The binder covers a helical surface of a bacterial DUF86 domain-containing protein, where nonpolar side chains lie among charged and polar ones. All structures and binding effects described here are computed; none is measured.

Target sequence: MQNSDRVSKGIADILDAQAEMRNILSVGKEAFLSDRKNSLAVKYLLIEAVEAIADVCQHLLAKTKGVACSGYVDCIVKAGANGIIRPELANKLRKLADLRNSLIHRYWIINDEELFAQCGNNMGDFSDFVRQIGKV

Starting nanobody: QVQLQESGGGLVQAGGSLRLSCAASGSGVRILFTDWDRQAPGKQRELVATINSNGGAFYADSVKGRFTISRDNAKNTVYLQMNSLKPEDTAVYYCNALIQIRPGDKDLYWGQGTQVTVSS

Folding the sequences together gives this model.
């Protein structure tokens, strides 16, 4: 049960971020873009969700596959390569991890309209991740 | 214990309508968001529609203008109204929801699916 505490904590963090992002994005593109607080909140929530996903991947890779990973992109890629999650989901989540790295290091890489589109396109992927890992 | 139960699937002619229901059982539960997914034979599961705790909704491009998601909080039930159905809408439809069973205690729940078949 103690190893599952880290997975459970990660899942809770993912689901909390997902629910709040969904509420912010659901106001629609025009309303989202009209208030800078929306984009700042979504950026923060995306960063939290990706970090939680990668932490869960790192834990499961180490525990179930004996595989080490370093960094958010690497852990997600290896989770796909080692069957922790399906390759299609791993590719989608890898792109989100790339986005997270861009947000941390370079704000100019993505504008708020693109942020809205990217986060909207991945709206179901967090639930899919929890489904794929939460049963085992 | 919380369970999700889909209903309302069936066989319908192209151009027809169906209303799917997703009911959450359990005393004191609160649905934070609900997704309807679908999966056709040999295809990947795809998100069709979502309704969030603030009432906001999202639809896949393939169903916009034809499907409407809604909720009845008194019954802990989410509906998917499917109009102008096409053969390509044929799939098993699943609901899944983030449900809070008590403050600070929430998790994802999945239904078992309901078949929708649209004949031409």

Numbering runs sequentially along each chain, without an antibody scheme. Mutations are always in the binder, and each variant is compared with the reference, the best design so far.

## F33L and S53H

What verdict describes the predicted effect of F33L with S53H? Decline, and a large one. In the reference, F33 of CDR1 rests against target Q18, A19 and R22, while S53 of CDR2 hydrogen-bonds to target N23. The variant has no reliable pose. Losing the aromatic ring or enlarging the serine could each be responsible.

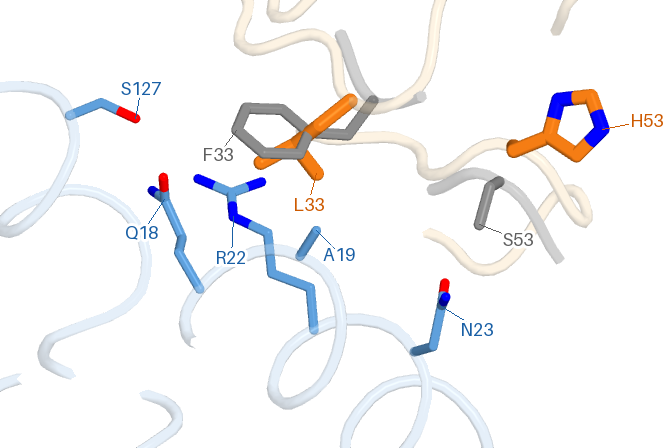
F33L and S53H on the earlier pose near target Q18, A19, R22 and N23, with old side chains gray, new ones orange and target residues blue. Throughout, dashed lines are the polar contacts of just the one model drawn; the description keeps to bonds found in a majority of the models.

## L108H

Is L108H predicted to make a stronger binder or a weaker one? A much weaker one. L108 of CDR3 sits against target L15, S127 and V130, and with histidine there the binder cannot be placed confidently. A polar ring probably suits this largely nonpolar patch poorly.

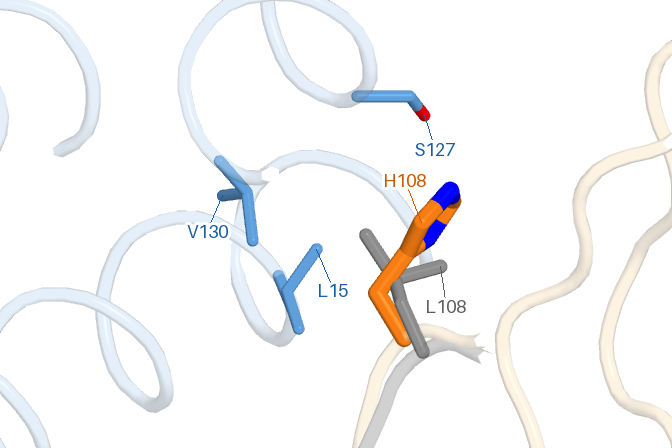
L108H beside target L15, S127 and V130.

## F33E and N54K

Is the target expected to be held less tightly after F33E and N54K? Yes, far less. Glutamate replaces the ring lying on target Q18, A19 and R22, and lysine replaces a CDR2 asparagine that hydrogen-bonds to target S26 and the backbone of N23. No dependable pose emerges, and the two effects cannot be separated.

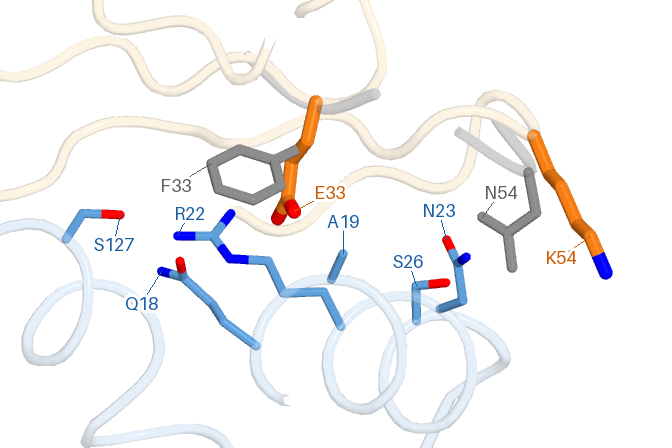
F33E and N54K on the earlier pose, near target Q18, A19, R22, N23 and S26.

## N52V and S53A

What do N52V and S53A bring to modelled binding? Improvement. In CDR2, V52 keeps the asparagine's contact with target R22 and adds S26. A53 gives up the hydrogen bond to target N23, and binder N54 loses touch with that residue too. Added nonpolar packing may outweigh these losses, though neither mutation is tested alone. Both are carried forward.

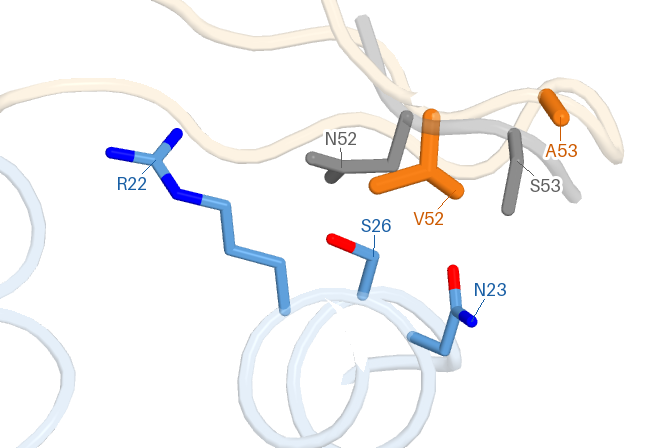
N52V and S53A beside target R22, N23 and S26.

## K106R

Does K106R strengthen or weaken predicted binding? Neither; it is about the same. Both side chains form a salt bridge from CDR3 to target D16, so either positive group appears to serve. Framework R45 gains contact with target R131, without evident benefit. The reference keeps K106.

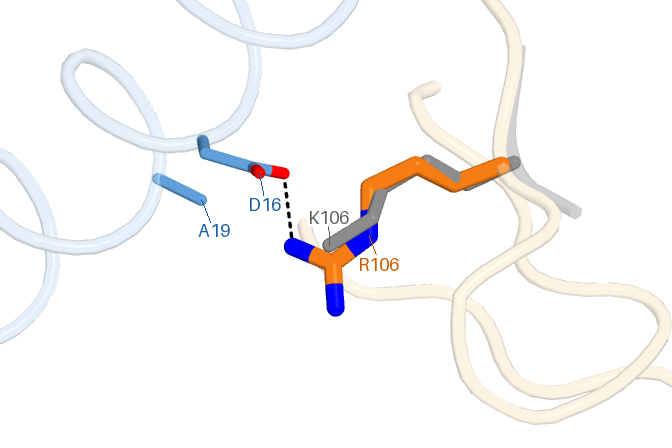
K106R beside target D16 and A19.

## F58W

Will F58W loosen the computed hold on the target? No, it tightens it. F58 of CDR2 touches target F116, G120 and M123, whereas tryptophan touches only G120 and M123. The contacts alone do not explain the gain, but the broader ring may better cover the helix where glycine leaves it open. W58 joins the reference.

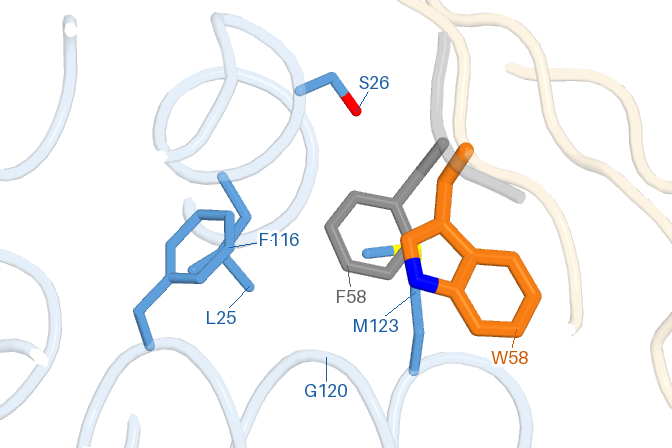
F58W near target F116, G120 and M123.

## A57T

What change in predicted binding follows A57T? Essentially none. Alanine and threonine at this CDR2 position both merely graze target S26, so the added hydroxyl and methyl seem to find little to do. Binder R45 again settles against target R131. The reference is unchanged.

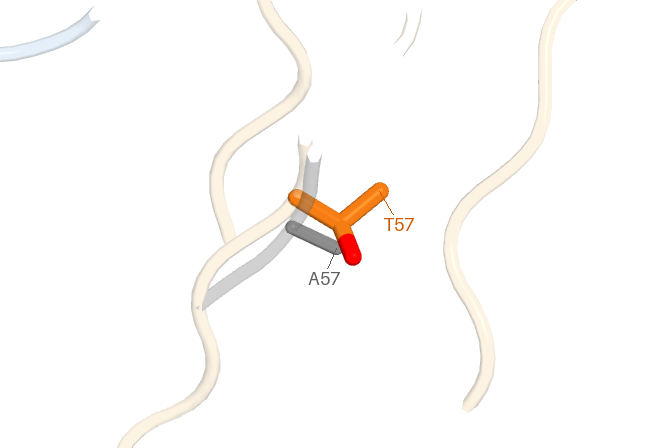
A57T, with no target residue close enough to draw.

## A57T, P103G and D105P

Do A57T, P103G and D105P together give a stronger or a weaker predicted binder? A stronger one. T57 still only brushes target S26, and CDR3 positions 103 and 105 have no lasting target contact before or after. Binder R45 meets target R131, but it also does so in neutral variants. Moving a proline and removing a charge might favor the loop's bound shape, though the contacts offer no explanation. All three mutations are kept.

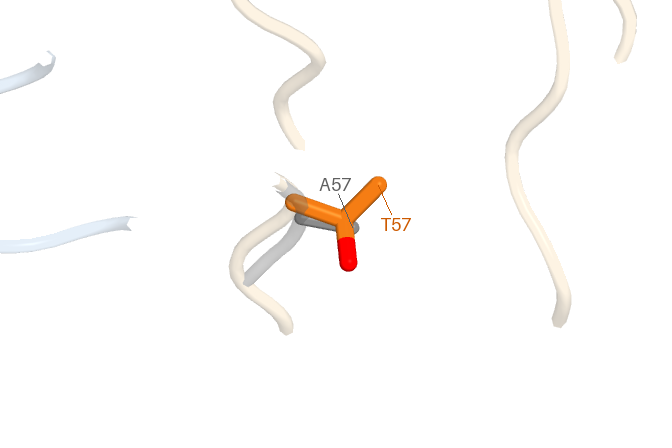
A57T in the combined variant, with no target residue near enough to show.

## L98N

Does L98N reduce the expected affinity? Yes, greatly. L98 of CDR3 leans on target L15, while the polar asparagine finds no steady partner. The pose shifts: binder L47 and W58 lose target M123, and binder V52 loses target S26. The leucine pairing apparently helps position the whole nanobody.

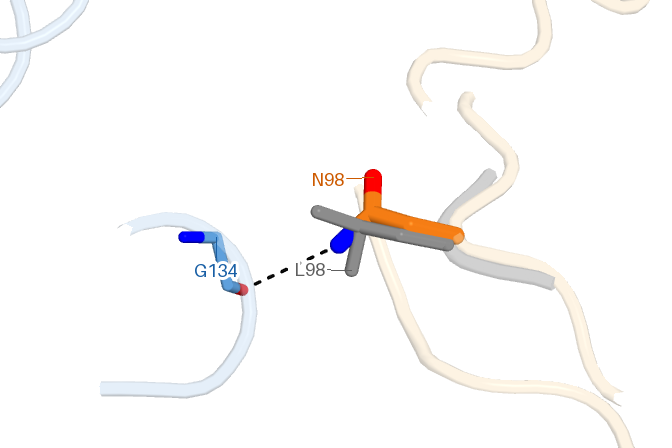
L98N near target G134, with the old binder laid onto the new pose.

## F33V

Which word sums up the computed effect of F33V? Decline, a steep one. The variant has no trustworthy pose. Valine is nonpolar but short and branched, and probably cannot span target Q18, A19 and R22 as the ring does. This single mutation suggests that hydrophobicity alone is insufficient here.

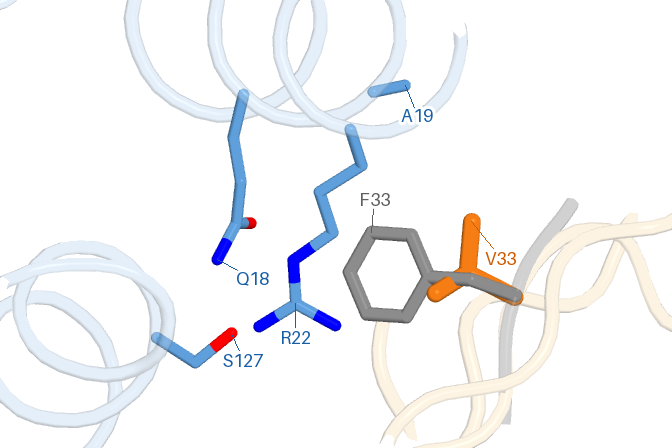
F33V on the earlier pose, near target Q18, A19 and R22.

## D35E

Is the D35E variant modelled as stronger or weaker than the reference? Far weaker. D35 of CDR1 forms a salt bridge with target R22. Glutamate keeps the charge, yet no convincing complex results. Its extra methylene may misplace the carboxylate or crowd its neighbors.

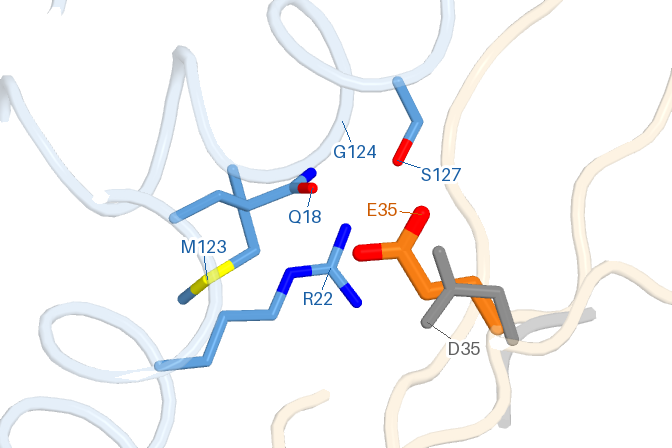
D35E on the earlier pose, near target Q18, R22 and M123.

## L108F

Is binding predicted to be looser after L108F? Yes, much looser. Phenylalanine keeps the position nonpolar, but the binder's placement becomes uncertain. The space that leucine fills among target L15, S127 and V130 is probably too confined for a rigid ring.

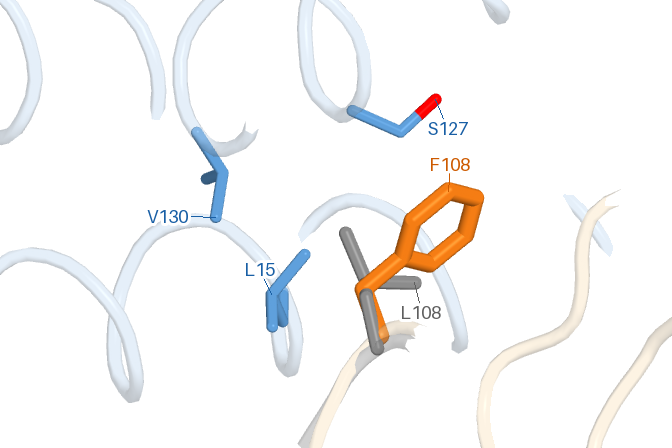
L108F beside target L15, S127 and V130.

## F33S and L98Y

What, briefly, is the predicted consequence of F33S with L98Y? A large decline. S33 hydrogen-bonds to target R22 but loses the ring's packing. Y98 retains target L15, reaches A19 and hydrogen-bonds to D16. Elsewhere, binder Q44 gains a hydrogen bond to target K92, and binder W58 loses target M123. The new polar bonds, which compete with water, seem unable to repay the lost packing.

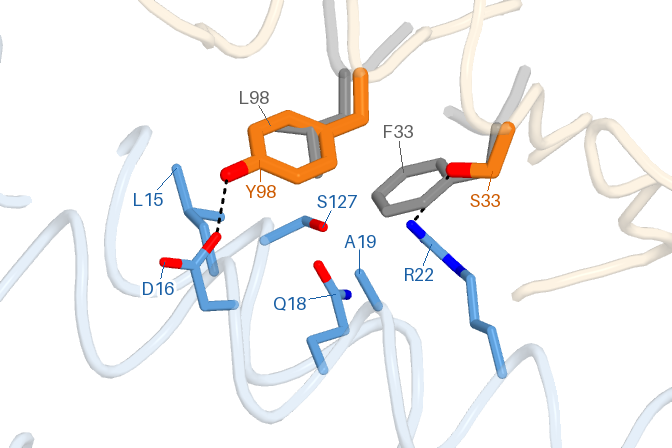
F33S and L98Y near target L15, D16, Q18, A19 and R22.

## F33P, D35S and L108M

Do F33P, D35S and L108M raise or lower the computed affinity? They lower it sharply. Proline removes the aromatic surface facing target Q18, A19 and R22, and serine removes the charge paired with R22. Methionine puts a longer, flexible chain at the position facing target L15, S127 and V130. No reliable pose remains, and no single mutation can be blamed.

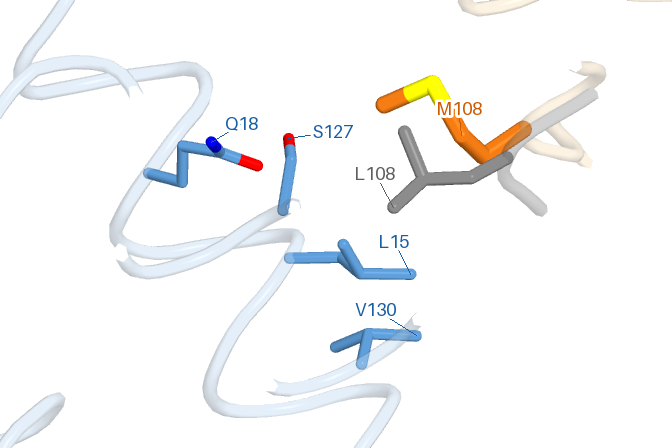
L108M on the earlier pose, near target L15, Q18, S127 and V130.

## L108I

Should weaker binding be expected from L108I? Yes, though the loss is smaller than with histidine or phenylalanine. Isoleucine keeps target L15 but loses S127 and V130, while binder W110 picks up target S127. Branching closer to the backbone apparently spoils the fit even at equal size, so L108 stays.

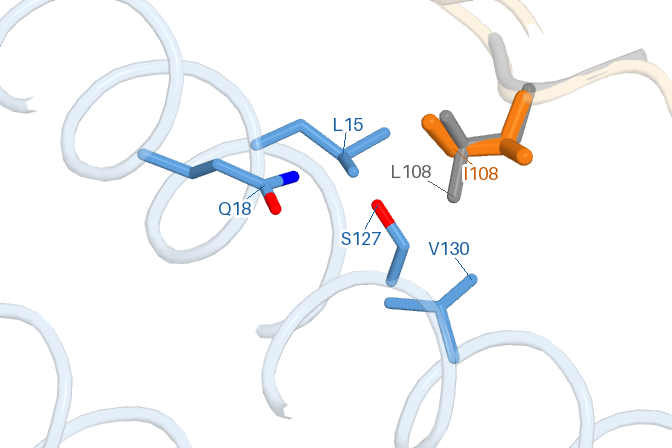
L108I near target L15, Q18, S127 and V130.

## D35E, G56A and L108F

What verdict fits the modelled effect of D35E, G56A and L108F? Decline, again large. The pose is unresolved. D35E alters the partner of target R22, L108F alters the fit against target L15, S127 and V130, and each is very damaging alone. They probably mask any effect of G56A, at a CDR2 position that only skims target S26.

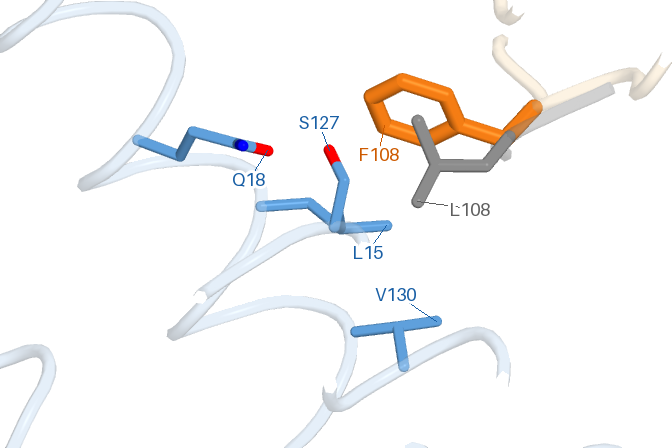
L108F on the earlier pose, near target L15, Q18, S127 and V130.

## What the predictions favor

The best design carries N52V, S53A, A57T, F58W, P103G and D105P. It is predicted to bind far better than the starting nanobody, through a confidently modelled interface.

Final sequence: QVQLQESGGGLVQAGGSLRLSCAASGSGVRILFTDWDRQAPGKQRELVATIVANGGTWYADSVKGRFTISRDNAKNTVYLQMNSLKPEDTAVYYCNALIQIRGGPKDLYWGQGTQVTVSS

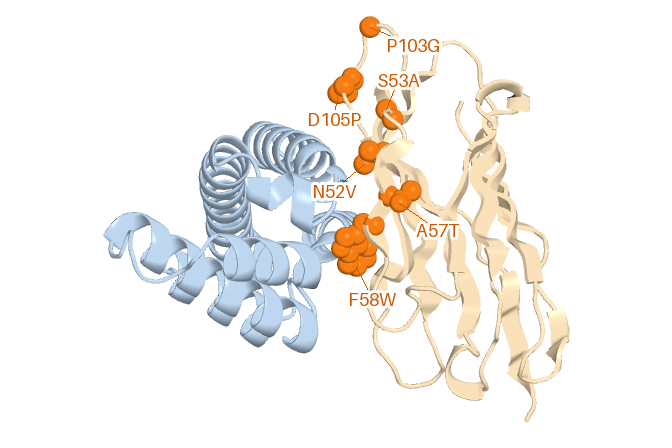
The final complex, with the target pale blue, the binder pale orange and the mutated side chains as orange spheres.

The predictions favor a closely fitted core. Binder F33 lays an aromatic ring across target Q18, A19 and R22, while the short, acidic D35 pairs with R22, aided by a hydrogen bond from binder T50. Leucines at binder positions 98 and 108 share target L15, with L108 also reaching S127 and V130.

Gains come from outside that core: tryptophan at binder position 58 over target G120 and M123, valine at 52 together with alanine at 53, and the combination of T57, G103 and P105. Either lysine or arginine at 106 suits target D16.

The predictions argue against shrinking F33, lengthening D35, making L98 polar, or replacing L108 with a ring or a differently branched chain. They also discourage trading core packing for extra hydrogen bonds.